The target is a DUF2019 domain-containing protein from Bacillaceae. Its binding site lies across helices that mix aromatic and other nonpolar side chains with polar and charged ones.

Target sequence: MDERVNKFKEIAKKRWEYLNNDDSTKGNKYYDELLSIAKDLHSENKLHELCVLLENENIGVQFESASKLLTLSIDKVVKTLETITEKKGTLPFSAKMTLRQWRAGNLKF

The binder is a nanobody (VHH) with this starting sequence: QLQLVESGGGLVQAGGSMRLSCAASRNIINYVMGWHRQAPGKQRELVAKIAETSTSYADSVKGRFTISRDNTKNTVYLQMNSLKVEDTAVYYCAATDATIAYIYWGQGTQVTVSS

The two are predicted to dock like this:
Amino acid sequence: MDERVNKFKEIAKKRWEYLNNDDSTKGNKYYDELLSIAKDLHSENKLHELCVLLENENIGVQFESASKLLTLSIDKVVKTLETITEKKGTLPFSAKMTLRQWRAGNLKF
Amino acid sequence: QLQLVESGGGLVQAGGSMRLSCAASRNIINYVMGWHRQAPGKQRELVAKIAETSTSYADSVKGRFTISRDNTKNTVYLQMNSLKVEDTAVYYCAATDATIAYIYWGQGTQVTVSS
């Protein structure tokens, strides 16, 4: 397993901690880092290694990994996002909107 | 990248009214739009936000301020009535990309309420 998978996990946790404390500057910074890691893994044909994170106990980790994995057309990814949408809060709302945009063909990785 | 430009600020007497506008550089239908304000020496605070089907307001402005949007013009408005000196602040437009929870900010517009 690529070491960047653990890095992705830790940054996803921190991102949602900062977003939940209304720190949009760090929320945005960590999103940019997550996207950079995912792009690097994708370019090396390793993006699928994020799949281990879909079952992480932290829903921020689940959401961020699932969001990046959508391009791989894996059924488990969509199911992970659907499960998140059953909960209440900002992160579940983002998952709902992500699914809506992906199903409409409006998301690009 | 989404860009936001506020306008409509300035000087107004207490009890007066003012309308702020926020023009977006692209379609805003899938964004949660909001107005925040920051008075000197204070933290930036949410004033009002508008999503596709809902609005919400800070308690300090309920009944006096109204947020609205015109998706055909990619513009969000804040109508401010019964202004008080404590409403004096820089007002910022914010757009939250609902899918990724990424927040874009405008440059701010000064509102000064004189007694």

All structures and outcomes here come from computation, not measurement. Residues are numbered sequentially along each chain, not by an antibody scheme. At the start, most contacts come from binder residues 98 to 103, in the CDR3 loop. Each step mutates the best design so far, called the reference, and is compared with it.

## Step 1: Position 99

What does Thr99→Phe do in CDR3?

Prediction: The modelled interaction gets far weaker. Thr99 rests against target Met97 and Thr98, with a backbone hydrogen bond to the latter. With phenylalanine, no reliable pose emerges, perhaps because the ring is too large.

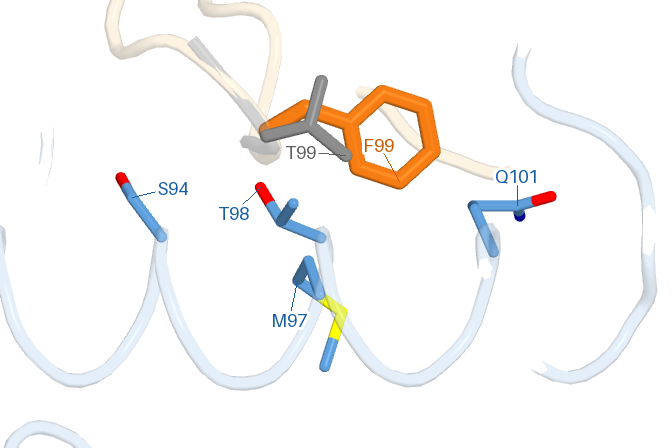
Thr99→Phe (old side chain gray, new orange) beside target Ser94, Met97, Thr98 and Gln101 (blue). Throughout, dashed lines are the polar contacts of just the one model drawn; only those that persist from model to model count as bonds in the text.

## Step 2: Position 102

How does a larger aromatic in CDR3, Tyr102→Trp, fare?

Prediction: Predicted binding is greatly reduced. Tyr102 lies against target Asn28, Tyr31 and Asp32 and hydrogen-bonds to Asp32. Tryptophan adds bulk and lacks the hydroxyl, either of which may explain why the variant cannot be placed with confidence.

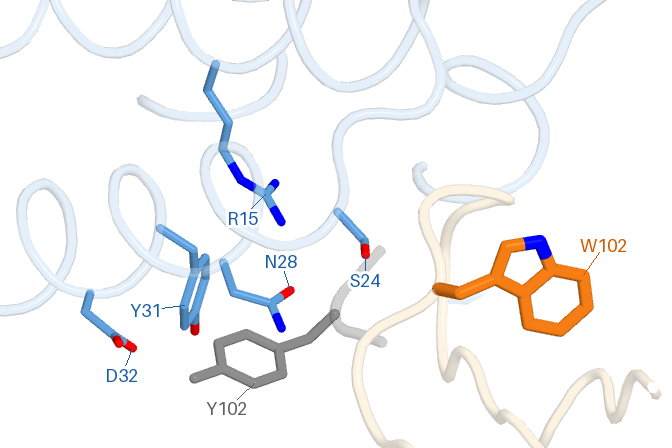
Tyr102→Trp laid onto the reference pose, near target Asn28, Tyr31 and Asp32.

## Step 3: Position 99

What about an aliphatic side chain, Thr99→Leu?

Prediction: The predicted effect is negative. Leucine keeps the backbone bond and the contact with target Met97, but leans on Gln101 instead of Thr98. Binder Ala98 also loses contact with target Phe93, suggesting that the longer side chain nudges the loop.

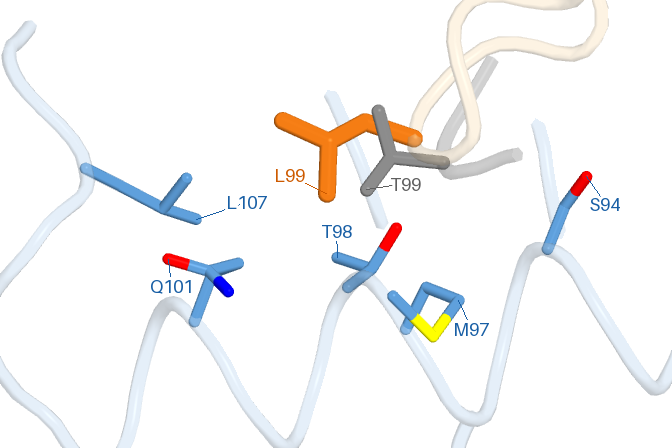
Thr99→Leu beside target Met97, Thr98 and Gln101.

## Step 4: Position 100

What happens when Ile100→Glu adds a charge to CDR3?

Prediction: It is predicted to impair binding severely. Ile100 packs against target Tyr31 and makes a backbone hydrogen bond to Arg15. The variant has no dependable pose, plausibly because a carboxylate replaces nonpolar packing poorly.

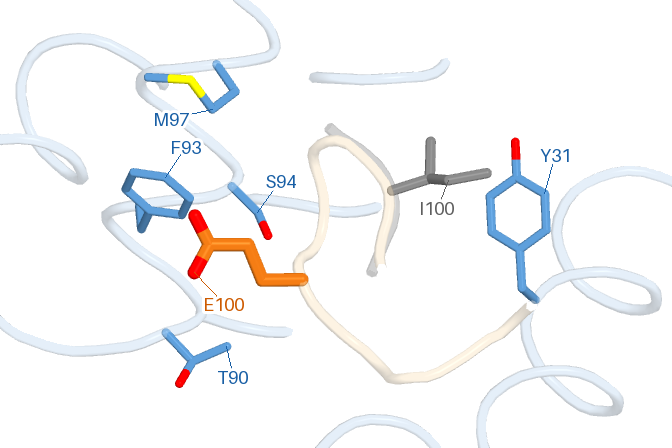
Ile100→Glu laid onto the reference pose, near target Tyr31, Phe93 and Ser94.

## Step 5: Position 100

How does the isomer swap Ile100→Leu compare?

Prediction: It is far inferior by the score. The pose becomes uncertain, and with it the contacts to target Arg15 and Tyr31. Leucine is similarly hydrophobic but branches farther from the backbone, so shape probably matters.

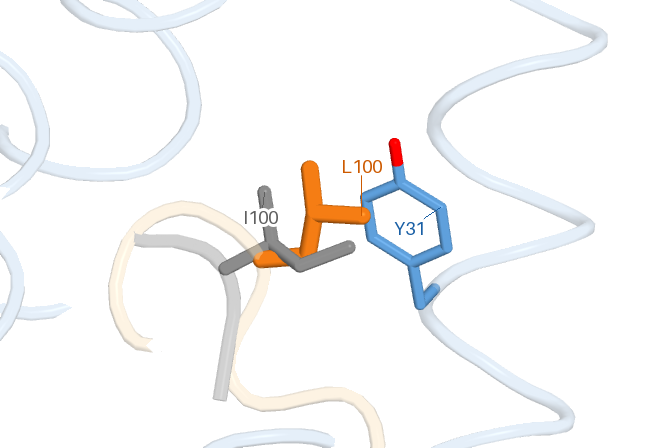
Ile100→Leu beside target Tyr31.

## Step 6: Positions 100 and 102

What if Ile100→Glu comes with Tyr102→Gln?

Prediction: Predicted binding drops sharply. The original pair touches target Arg15, Asn28, Tyr31 and Asp32, whereas this variant finds no convincing placement. Glu100 already does this alone, so glutamine's share is unknown.

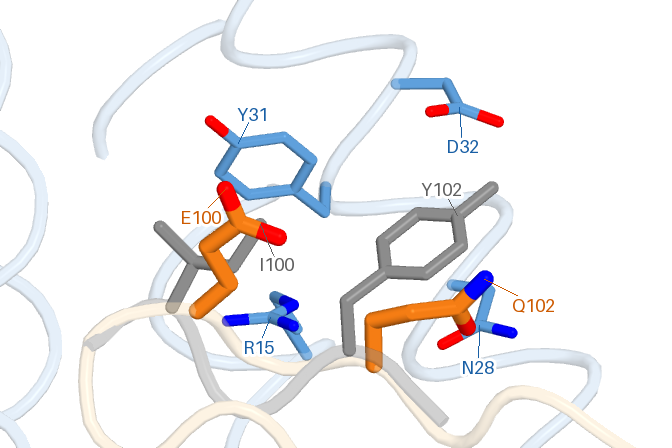
Ile100→Glu and Tyr102→Gln laid onto the reference pose, near target Arg15, Asn28, Tyr31 and Asp32.

## Step 7: Positions 52 and 101

What follows from Glu52→Arg in CDR2 with Ala101→Ile in CDR3?

Prediction: The predicted effect is strongly negative, with no trustworthy pose. In the reference, Glu52 forms a salt bridge with target Arg100, while Ala101 touches target Trp16 and has a backbone bond to Arg15. Charge repulsion, crowding or both could be responsible.

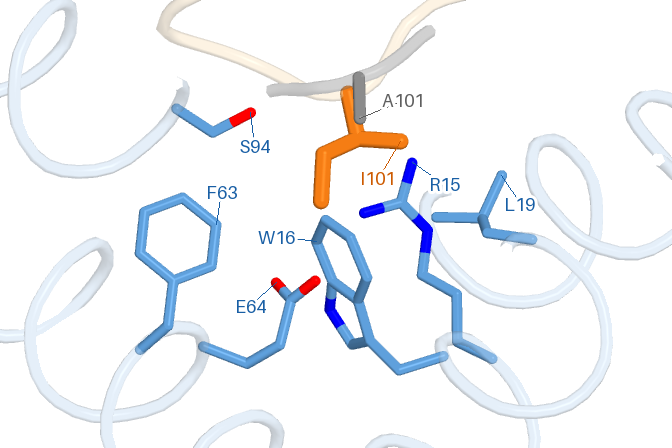
Ala101→Ile laid onto the reference pose, near target Arg15, Trp16 and Leu19.

## Step 8: Position 30

What does Asn30→Tyr do in CDR1?

Prediction: Predicted binding is essentially unchanged, and the reference stays. A hydrogen bond to target Gln101 gives way to a glancing contact, which suggests that this bond contributes little.

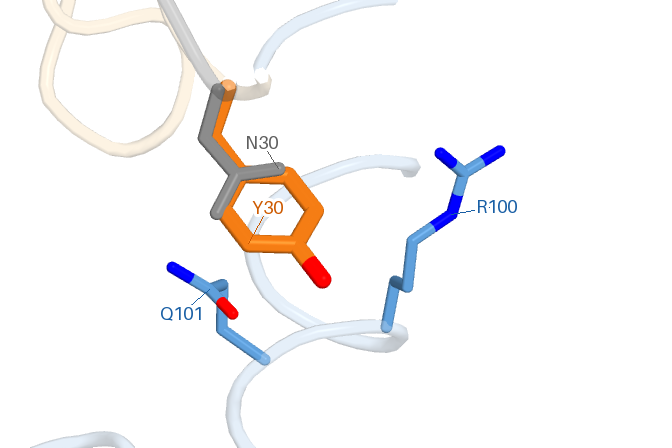
Asn30→Tyr beside target Arg100 and Gln101.

## Step 9: Position 103

How does CDR3 respond to Ile103→Tyr?

Prediction: The modelled interaction gets stronger, and this variant becomes the reference. Tyrosine keeps isoleucine's contact with target Ser24 and backbone bond to Asn28, and also reaches Leu19. The longer ring probably covers more nonpolar surface.

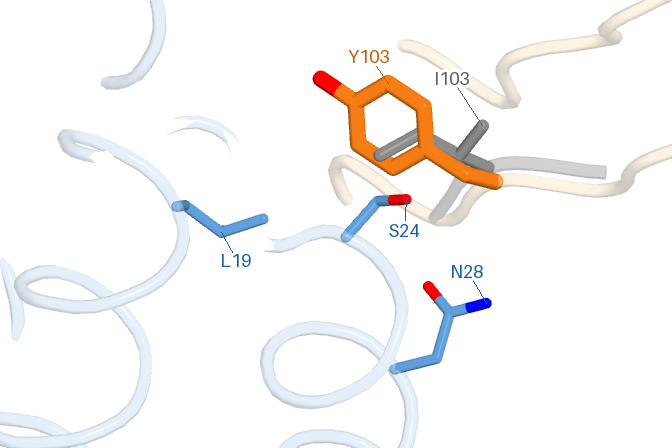
Ile103→Tyr beside target Leu19, Ser24 and Asn28.

## Step 10: Positions 99 and 100

What do Thr99→Asn and Ile100→Val do together?

Prediction: Predicted binding is greatly reduced. The pose shifts, and both positions leave their former partners: Asn99 makes a backbone-to-backbone hydrogen bond with target Lys108, and Val100 meets target Leu35. Binder Tyr102 also loses its packing and hydrogen bond with target Asp32.

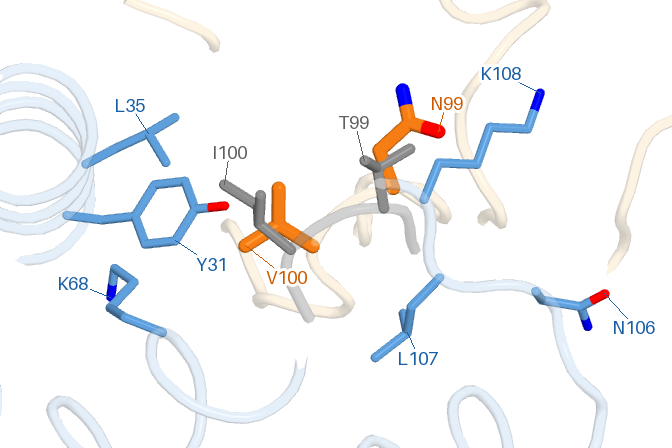
Thr99→Asn and Ile100→Val, with the old binder laid onto the new pose, near target Tyr31, Leu35 and Lys108.

## Step 11: Position 100

What does Ile100→Val do alone?

Prediction: It is inferior by the score. The contacts with target Arg15 and Tyr31 persist, so they do not explain the loss, though one fewer carbon may loosen the fit. The drop is smaller than in step 10, implying that Asn99 adds to the damage there.

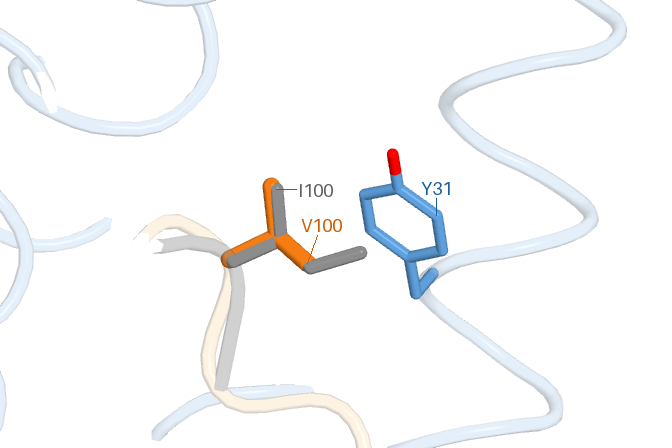
Ile100→Val beside target Tyr31.

## Step 12: Position 100

How about a large aromatic, Ile100→Trp?

Prediction: The modelled interaction gets much weaker. No reliable pose remains, possibly because the indole ring cannot fit where isoleucine meets target Tyr31.

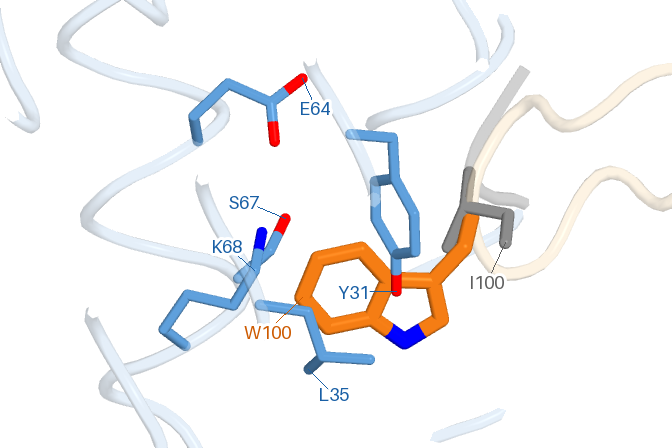
Ile100→Trp laid onto the reference pose, near target Tyr31, Leu35 and Glu64.

## Step 13: Position 102

What is the effect of Tyr102→Asp?

Prediction: It is predicted to impair binding greatly. Tyrosine's hydrogen-bond partner, target Asp32, would likely repel an aspartate, and the binder adopts a different pose. There Asp102 forms salt bridges with target Arg15 and Lys68 and touches Tyr31 and Phe63, but lies near the negatively charged Glu64.

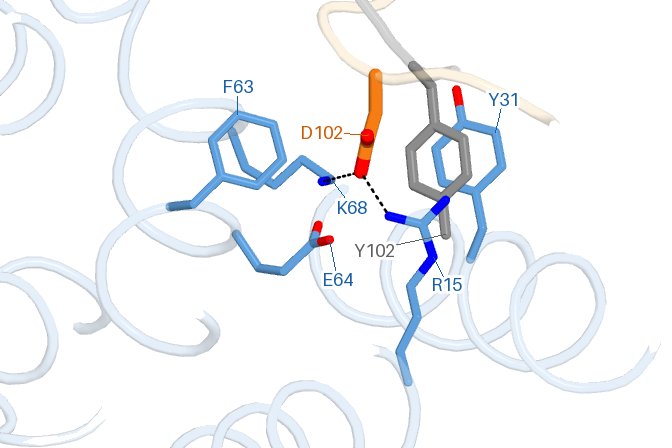
Tyr102→Asp, with the old binder laid onto the new pose, near target Arg15, Glu64 and Lys68.

## Step 14: Positions 51 and 99

What comes of Ala51→Phe in CDR2 together with Thr99→Pro?

Prediction: Predicted binding is improved, and both mutations join Tyr103 in the reference. Ala51 has no lasting target contact, whereas Phe51 settles against target Phe93 and Met97, and binder Val32 now touches Phe93 too. Pro99 retains threonine's contacts and may stiffen the loop. Neither mutation is tested alone, so the credit cannot be divided.

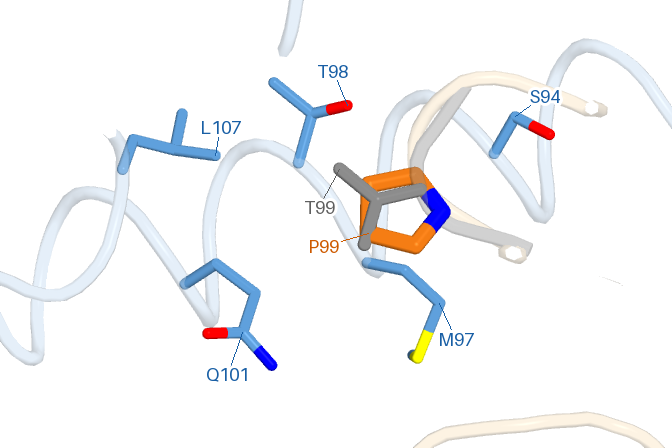
Thr99→Pro beside target Ser94, Met97 and Thr98.

## Step 15: Positions 100 and 103

How do the more polar Ile100→Thr and Tyr103→Arg fare?

Prediction: The pair is far inferior by the score, and its placement is uncertain. Ile100 and Tyr103 cover target Tyr31 and Leu19 respectively, and either surface may be poorly served by a polar replacement.

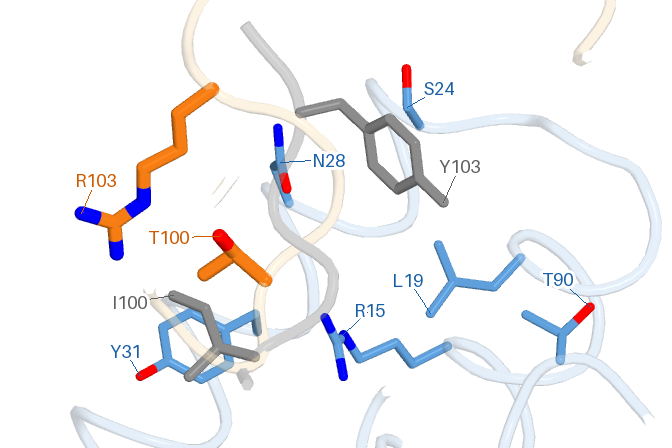
Ile100→Thr and Tyr103→Arg near target Leu19, Ser24, Asn28 and Tyr31.

## Step 16: Position 102

What about a smaller hydroxyl-bearing residue, Tyr102→Thr?

Prediction: The predicted effect is strongly negative. Threonine still touches target Asn28 and Tyr31 but loses both the packing and the hydrogen bond with Asp32. Its hydroxyl presumably cannot reach far enough.

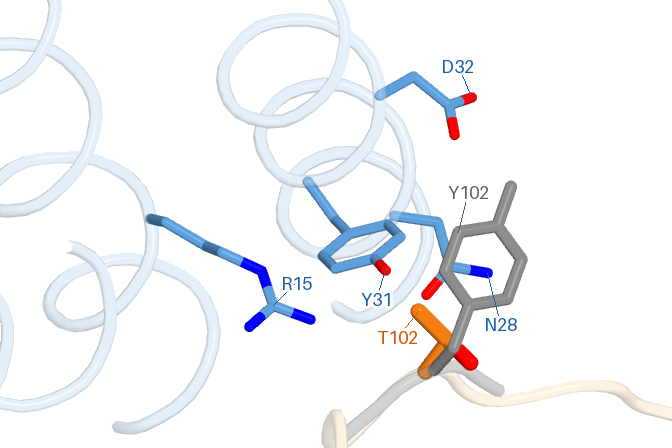
Tyr102→Thr beside target Asn28, Tyr31 and Asp32.

## Step 17: Position 96

What does Thr96→Arg do near the start of CDR3?

Prediction: It is predicted to improve binding and enters the reference. Threonine makes no consistent target contact, while arginine lies against target Thr90. No salt bridge appears, so reach may matter more than charge.

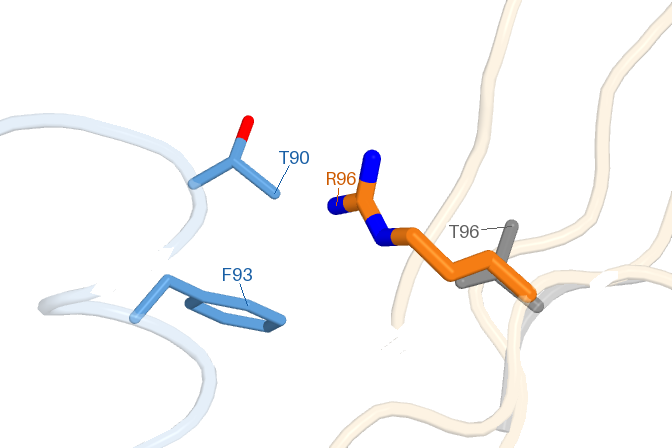
Thr96→Arg beside target Thr90 and Phe93.

## Step 18: Positions 102 and 103

What results from Tyr102→Arg with the reversal Tyr103→Ile?

Prediction: The modelled interaction gets far weaker. Arg102 keeps target Tyr31 and forms a salt bridge with Asp32, but leaves Asn28. Ile103 holds target Ser24 and Asn28 but loses Leu19.

Elsewhere, binder Asn30 trades its bond to target Gln101 for contact with Met97, and binder Leu46 and Lys49 engage target Asp22. Binder Phe51 loses target Met97, and binder Glu52 loses its salt bridge. The new contacts apparently do not repay these losses, and step 9 suggests that Ile103 bears part of the cost.

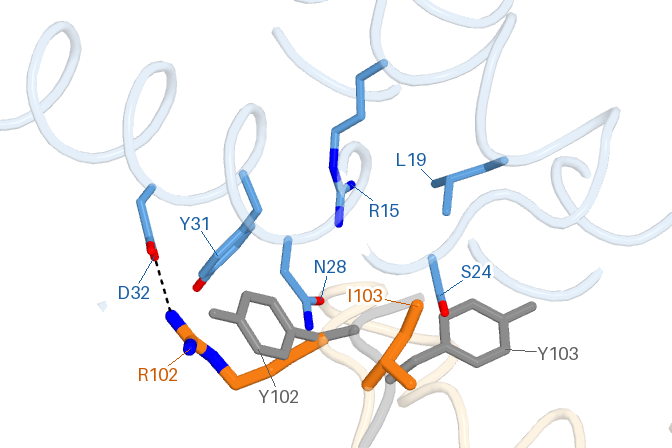
Tyr102→Arg and Tyr103→Ile near target Leu19, Asn28, Tyr31 and Asp32.

## What the predictions favor

The best design is the reference from step 17, carrying Ala51→Phe, Thr96→Arg, Thr99→Pro and Ile103→Tyr. Its predicted binding is far better than the start's, and its interface is modelled with confidence.

Final sequence: QLQLVESGGGLVQAGGSMRLSCAASRNIINYVMGWHRQAPGKQRELVAKIFETSTSYADSVKGRFTISRDNTKNTVYLQMNSLKVEDTAVYYCAARDAPIAYYYWGQGTQVTVSS

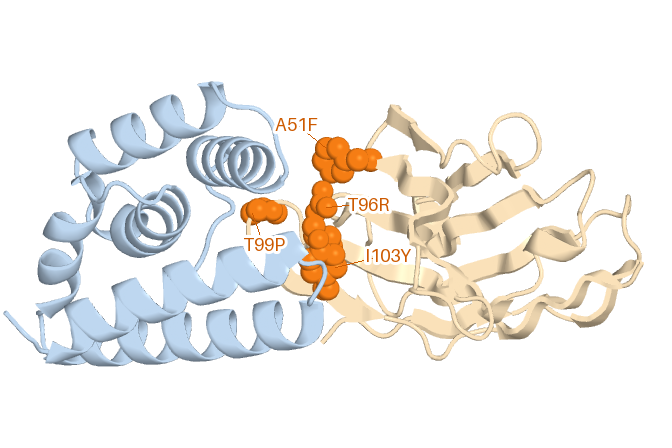
The final complex, with the target pale blue, the binder pale orange and side chains that differ from the start as orange spheres.

The predictions favor a CDR3 that makes backbone hydrogen bonds to target Arg15, Asn28, Ser94 and Thr98 and carries closely fitting side chains. Isoleucine at 100, against target Tyr31, and tyrosine at 102, reaching target Asp32, outperform every replacement tried. Around them, tyrosine at 103 extends the interface to target Leu19, and arginine at 96 extends it to Thr90. Phenylalanine at 51 and a compact proline at 99 are favored as a pair on the target patch of Phe93, Met97 and Thr98.

The predictions argue against bulky residues at 99, changes of shape or charge at 100, and combining arginine at 52 with isoleucine at 101, while position 30 appears more tolerant. Overall, they favor adding packing around the loop while preserving its central contacts.